A leucine lies at the heart of a largely nonpolar, helical patch on our target, an ArsR/SmtB family transcription factor from Bacillota. Against that patch sits a 76-residue minibinder. Every structure and binding outcome here is inferred by computation, and none has been measured.

Target sequence: MTGKEFIGMILNILKCISDITRLRILSLIFYKDAPMCVGDVEESLGLSQPSVSRHLQRLQRDELLTSFRKTQFTYYELNQAAFDQYKFLAPMLELNIKELPECMKDIRRMKNIKS

Starting binder: NEEEEEEEEEEDEEEEEVEEKIEKLLVKAYDAAQEKEKDEVEKVIKILERFMKKNNPGGNYLSVLKKFIKILLKKL

This is the structural model for those sequences.
């Protein structure tokens, strides 16, 4: 794989997560390190479910998340293959969580759902 | 009608030119980093940062791109 091809793939990932909602969702699921259903993601972010569902589908389409169904709910979790291949992702999301107050607020709301 | 099409095409071309320049500079910095050429990496990154300051590719995209650059530089 050439440097141009590699950088091109990275820039596509960066474009995907440049949307603040998708960046918050990916950071949230990264922090939890376990699957989240659409409703729990929505409650954590305070956004309507249709908006969150569309962003989760985009993150899956770009292979940053994978999904599975359990009973009537769809769950999303990190695509570990992507995080293994693109090693910049984990440290970037760690920085994002530290630097964006919205991410910490999302995490606090998530913890209150499952206290 | 033709004016509207030209304006739309100009906007697309400007965005594509900015993205292409960012990509070219990042490739140059990445290749220099693979060769452990720290002075060349720093030079290219300074050029890239100045370009992005004048041609901001979008607020959140700029933010994530800066984080990627920071991580790339730490490997040197």
């Amino acid at each position: 794989m050439t440097g141009k091809e590699f950088i091109g793939m990275i820039l596509n990932i960066l474009k995907c997560i440049s949307d603040i909602t998708r960046l918050r969702i990916l950071s949230l699921i990264f922090y939890k390190d376990a699957p989240m259903c659409v409703g729990d993601v929505e409650e954590s972010l305070g956004l309507s479910q249709p908006s969150v569902s569309r962003h989760l589908q985009r993150l899956q389409r770009d292979e940053l998340l994978t999904s599975f169904r359990k009973t009537q709910f769809t769950y999303y979790e990190l695509n570990q293959a992507a995080f293994d291949q693109y090693k910049f992702l984990a440290p970037m999301l760690e920085l994002n969580i530290k630097e964006l107050p919205e991410c910490m607020k999302d995490i606090r709301r998530m913890k209150n759902i499952k206290s | 009608n033709e004016e509207e099409e030209e304006e739309e095409e100009e906007e697309d071309e400007e965005e594509e030119e900015v993205e292409e320049k960012i990509e070219k500079l990042l490739v140059k910095a990445y290749d220099a980093a693979q060769e452990k050429e720290k002075d060349e990496v720093e030079k290219v990154i300074k050029i890239l940062e100045r370009f992005m300051k004048k041609n901001n590719p979008g607020g959140n995209y700029l933010s994530v791109l800066k984080k990627f650059i920071k991580i790339l530089l730490k490997k040197l």

That leucine is the target's Leu14. Helix 4 of the binder surrounds it with Tyr61, Val64 and Phe68, while Lys67 and Ile71 reach toward the target's stretch from Phe88 to Glu99. Helix 2 lays Glu23, Leu26, Val27 and Tyr30 along the target's Gly3 to Leu11, and its Glu19 forms a salt bridge with the target's Lys15. Each design adds a mutation to the running best, initially the starting binder.

What does Leu65Lys do in helix 4?

Prediction: The design is far less likely to bind, by the model. The binder's Leu65 only grazes the target's Leu11 and Leu14, yet with lysine there, no reliable pose emerges. A charge may be costly so near these nonpolar side chains.

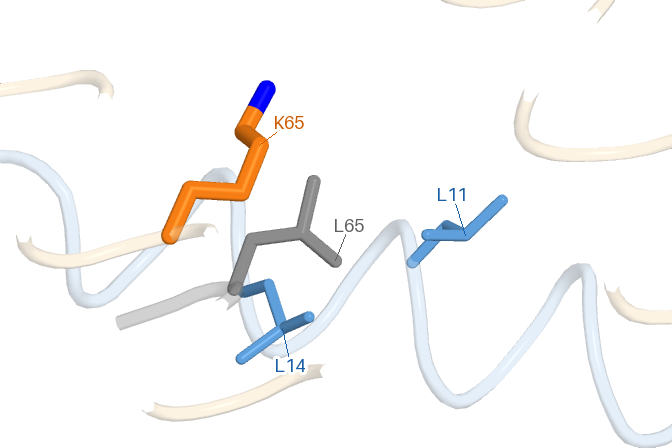
Leu65Lys beside target Leu11 and Leu14, with the old side chain in gray, the new one in orange and target residues in blue. Throughout, dashed lines are the polar contacts of just the one model drawn; a bond that most other predictions lack is treated as absent in the text.

How does Tyr61His fare?

Prediction: It underperforms badly in silico. The binder's Tyr61 rests on the target's Leu14, Lys15 and Ser18. Histidine keeps the last two but loses Leu14, and although binder Leu26 picks up target Ile7, the smaller, more polar ring seems a poor cover for this surface.

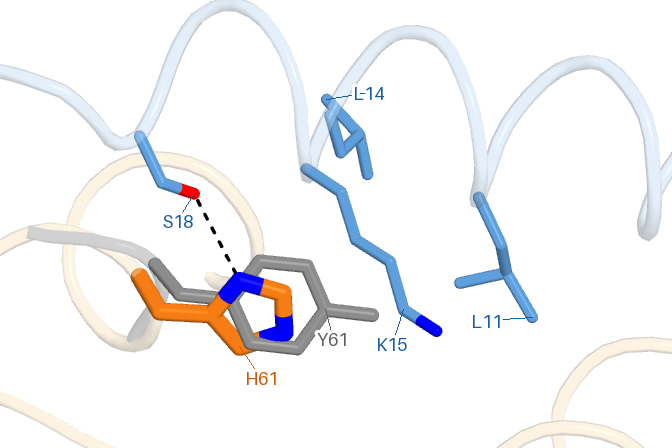
Tyr61His with target Leu11, Leu14, Lys15 and Ser18.

What happens with Asp31Lys in helix 2?

Prediction: By the model, binding becomes much less likely. The binder's Asp31 just brushes the target's Gly3, and lysine makes no lasting contact. The contacts do not explain so large a drop, though the charge reversal could matter near the target's Lys4.

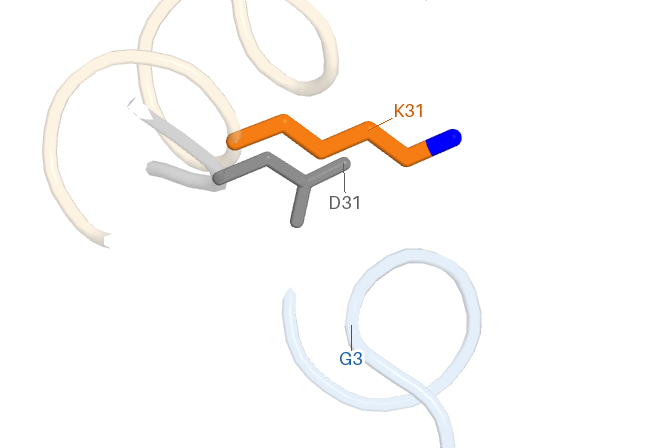
Asp31Lys near target Gly3.

What about Leu65Tyr?

Prediction: This design falls far behind in silico. Tyrosine settles against the target's Leu14, and binder Val64 gains target Ile17 and Met92. However, binder Val27 loses target Lys4, binder Tyr30 loses target Gly3, and binder Asn60 gives up its hydrogen bond to the backbone of target Ser18. The bulky ring probably shifts how the binder sits.

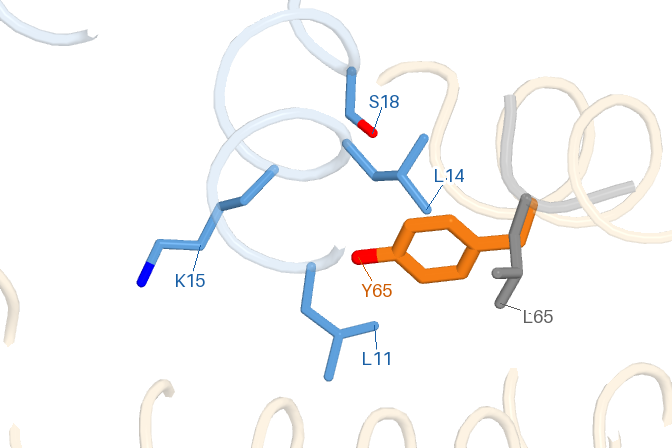
Leu65Tyr with target Leu11, Leu14, Lys15 and Ser18.

How does the model respond to Tyr30Phe?

Prediction: It finds the design far less likely to bind. Both rings lie on the target's Gly3, Phe6 and Ile7, and elsewhere target Ile7 trades binder Phe68 for Leu26. The missing hydroxyl evidently matters to the model, but with no hydrogen bond seen from it to the target, the reason is unclear.

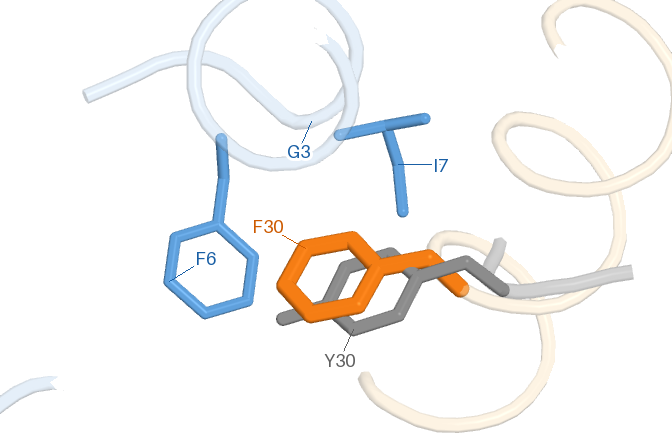
Tyr30Phe against target Gly3, Phe6 and Ile7.

What comes of Val64Leu in helix 4?

Prediction: The design outperforms the start in silico and becomes the running best. The binder's valine touches the target's Leu14, whereas the longer leucine reaches its Ile17, Ser18 and Met92. Binder Leu26 also gains target Ile7. That fuller packing appears to outweigh the losses: binder Lys67 leaves target Asn96, binder Phe68 leaves target Leu14, and the salt bridge from binder Lys70 to target Glu99 disappears.

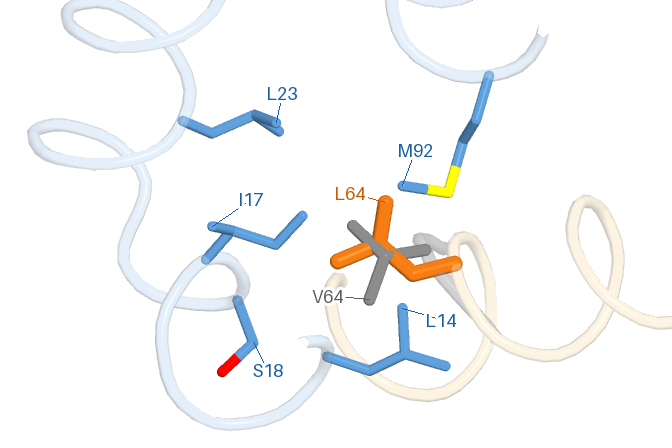
Val64Leu among target Leu14, Ile17, Ser18, Leu23 and Met92.

With Leu64 in place, what does Asp31Tyr do?

Prediction: It makes binding less likely, by the model. Where the binder's aspartate hardly meets the target's Gly3, tyrosine leans on it and hydrogen-bonds to its backbone, so the contacts do not account for the decline. Both replacements remove a negative charge, which may be useful here.

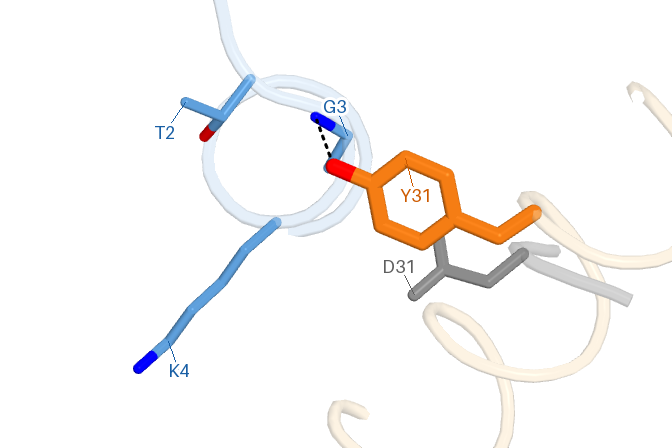
Asp31Tyr near target Thr2, Gly3 and Lys4.

How does Glu23His compare?

Prediction: It performs about the same in silico, so glutamate stays. The binder's Glu23 lies against the target's Leu11. Histidine keeps that contact, adds the target's Ile7 and Gly8, and hydrogen-bonds to its Lys4 backbone. The gains may merely repay the cost of shielding a polar ring from water.

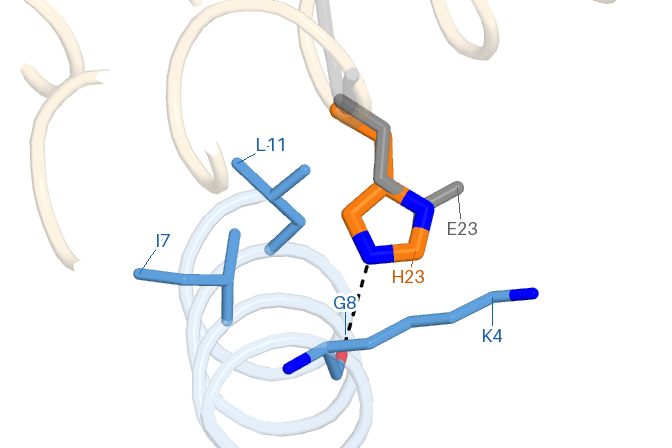
Glu23His with target Lys4, Ile7, Gly8 and Leu11.

What is the effect of Phe68Leu?

Prediction: The design is more likely to bind, by the model, and takes over as the running best. The binder's Phe68 contacts the target's Ile7, Ile10 and Phe88. Leucine gives up Ile7, keeps the other two and recovers the target's Leu14. Its branched, flexible side chain plausibly fits this nonpolar hollow better than a flat ring.

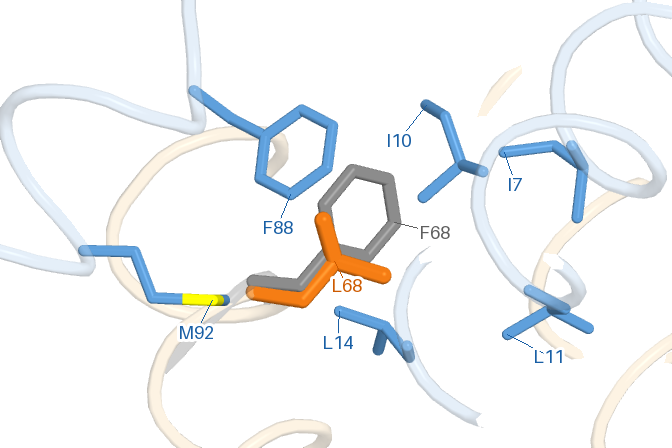
Phe68Leu among target Ile7, Ile10, Leu11, Leu14, Phe88 and Met92.

And Leu68Val?

Prediction: In silico, it underperforms by a wide margin. The binder's Leu68 spans the target's Ile10, Leu14 and Phe88, but the valine design cannot be placed with confidence. Valine is shorter and less suited to helices, so it may leave the hollow underfilled or unsettle helix 4.

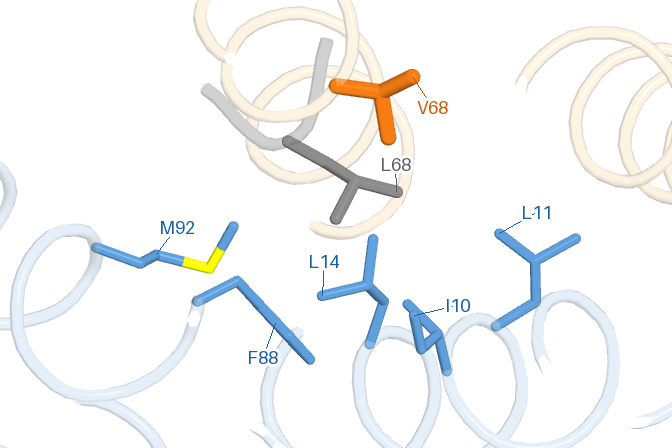
Leu68Val, laid onto the earlier design's pose, with target Ile10, Leu11, Leu14, Phe88 and Met92.

What does Glu8Val do in a binder loop?

Prediction: The modelled likelihood of binding is essentially unchanged. Neither side chain stays in touch with the target, which probably explains why trading a charge for a nonpolar group matters so little. The mutation is not kept.

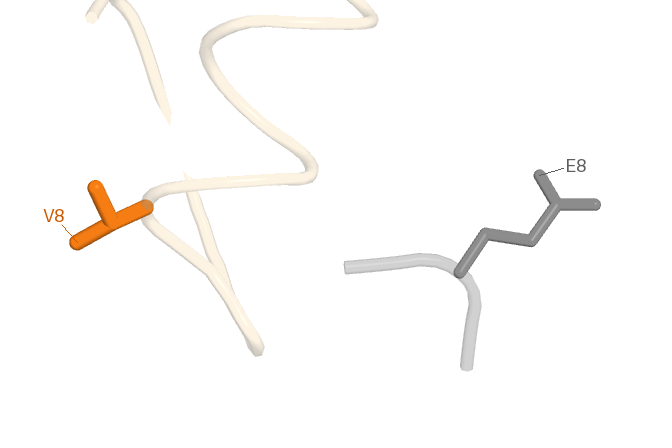
Glu8Val, with the old binder laid onto the new pose and no target residue close enough to draw.

What about Glu9Asp, next door?

Prediction: It draws level with the running best in silico and is set aside. The mutation shortens the side chain while preserving its charge, and neither version makes a stable contact with the target.

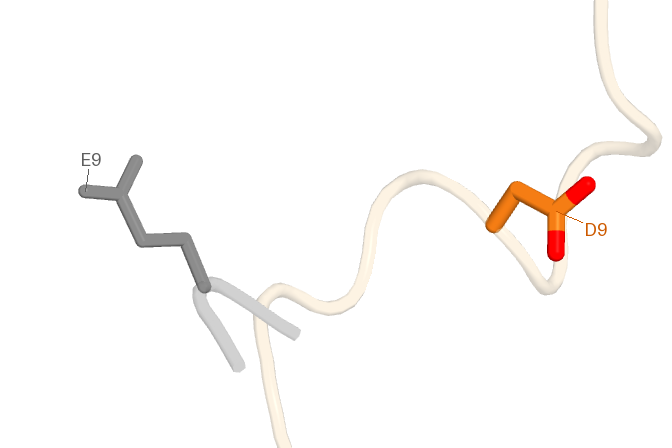
Glu9Asp, with the old binder laid onto the new pose and no target residue near enough to show.

How does Asn60Leu fare in helix 4?

Prediction: The design is about as likely to bind, by the model, and asparagine remains. The binder's Asn60 touches the target's Ser18 and hydrogen-bonds to its backbone. Leucine cannot make that bond, but spreads across the target's Ser18, Asp19, Ile20 and Leu23, while binder Lys67 gains a hydrogen bond to target Asn96. The exchange seems to be an even one.

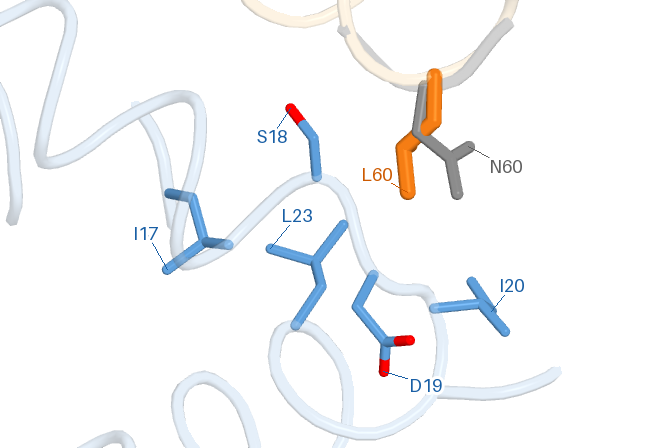
Asn60Leu with target Ile17, Ser18, Asp19, Ile20 and Leu23.

What does Tyr30Phe do now that the binder carries Leu64 and Leu68?

Prediction: It underperforms in silico again, though less severely. The ring still covers the target's Gly3, Phe6 and Ile7, and binder Leu72 newly meets target Phe88. Tyrosine is thus preferred in both backgrounds, for reasons the contacts do not reveal.

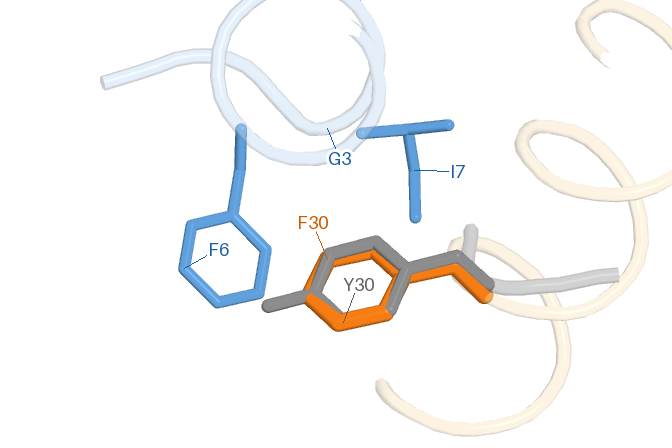
Tyr30Phe beside target Gly3, Phe6 and Ile7.

Where does Leu65Val land?

Prediction: It roughly ties with the running best in silico, so leucine stays. The binder's Leu65 now rests on the target's Leu14. Valine only skims the target's Leu11 and Leu14, and binder Tyr61 loses target Ser18. Taken with lysine and tyrosine, this suggests that being compact and nonpolar matters more here than close contact.

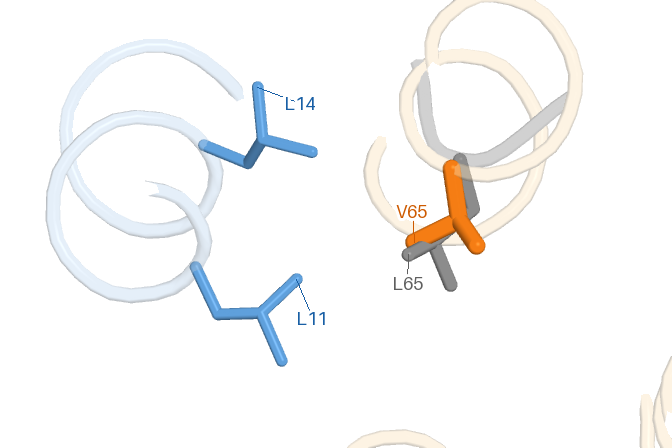
Leu65Val near target Leu11 and Leu14.

What follows from Leu26Phe in helix 2?

Prediction: The modelled chance of binding drops sharply. The binder's Leu26 sits on the target's Ile7 and Leu11, and phenylalanine reaches its Ile10 too. But binder Val27, Tyr30 and Tyr61 lose target Lys4, Gly3 and Ser18, respectively. The ring may act as a wedge that lifts its neighbors away.

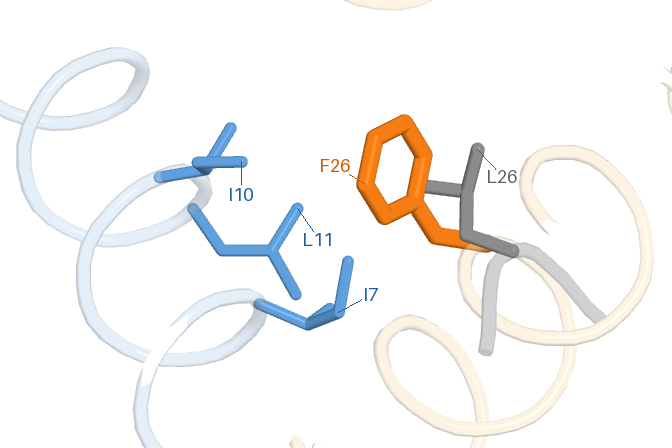
Leu26Phe against target Ile7, Ile10 and Leu11.

How does Tyr30Lys perform?

Prediction: This design is much less likely to bind, by the model. The binder adopts a different pose, and of tyrosine's target partners, Gly3, Phe6 and Ile7, lysine retains only Ile7. A slender, charged chain probably cannot replace a broad ring over the space that glycine leaves open.

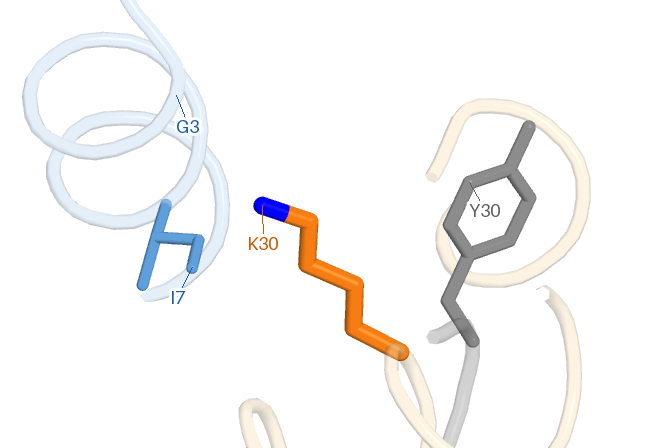
Tyr30Lys with target Gly3 and Ile7, the old binder laid onto the new pose.

What does Glu23Tyr do?

Prediction: It neither outperforms nor underperforms appreciably in silico, and is not carried forward. Beyond glutamate's contact with the target's Leu11, tyrosine touches its Lys4, Ile7 and Gly8 and hydrogen-bonds to the Lys4 backbone. As with histidine, a wider footprint brings no computed gain, perhaps because it only offsets losing the glutamate.

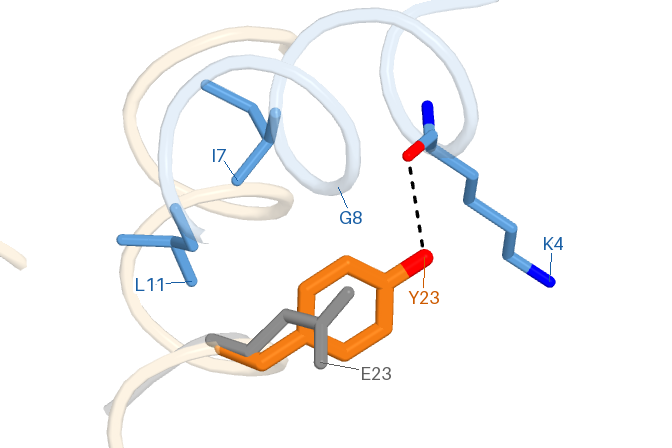
Glu23Tyr with target Lys4, Ile7, Gly8 and Leu11.

The best design overall is Val64Leu + Phe68Leu, which outperforms the starting binder in silico and has a confidently predicted interface.

Final binder: NEEEEEEEEEEDEEEEEVEEKIEKLLVKAYDAAQEKEKDEVEKVIKILERFMKKNNPGGNYLSLLKKLIKILLKKL

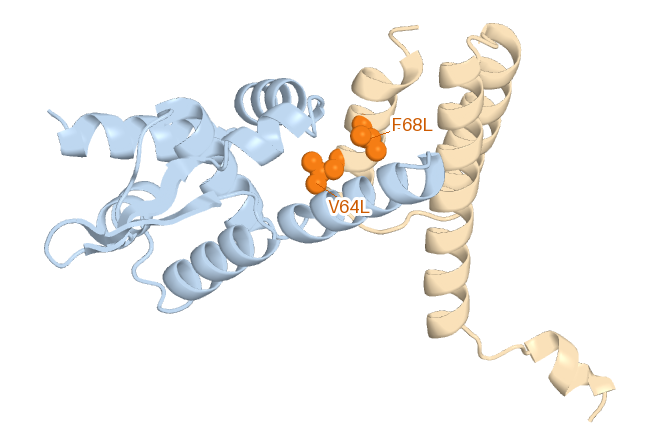
The whole final complex, with the target in pale blue, the binder in pale orange and the side chains that differ from the start as orange spheres.

So what does this target want? The predictions favor nonpolar side chains of well-matched size around its Leu14. Leucine at binder position 64 covers the target's Leu14, Ile17, Ser18, Leu23 and Met92 in the final model, and leucine at 68 fits among its Ile10, Leu14 and Phe88. They also favor leucine at binder position 26, leucine or valine at 65, and tyrosines at 30 and 61, which lie over the target's Gly3 to Ile7 and Leu14 to Ser18, respectively.

Around this core, aspartate is preferred at binder position 31. The binder's Val27 and Ile71 add nonpolar packing, and its Glu19 and Lys67 form salt bridges with the target's Lys15 and Glu99, though none of these was varied. Binder positions 23 and 60 and loop positions 8 and 9 tolerate the replacements tried.

The predictions argue against bulky rings at binder positions 26 and 65, lysine at 30, 31 or 65, tyrosine at 31, phenylalanine at 30, histidine at 61 and valine at 68. On this surface, the model rewards a side chain that fits without displacing its neighbors, and extra contact alone is not enough.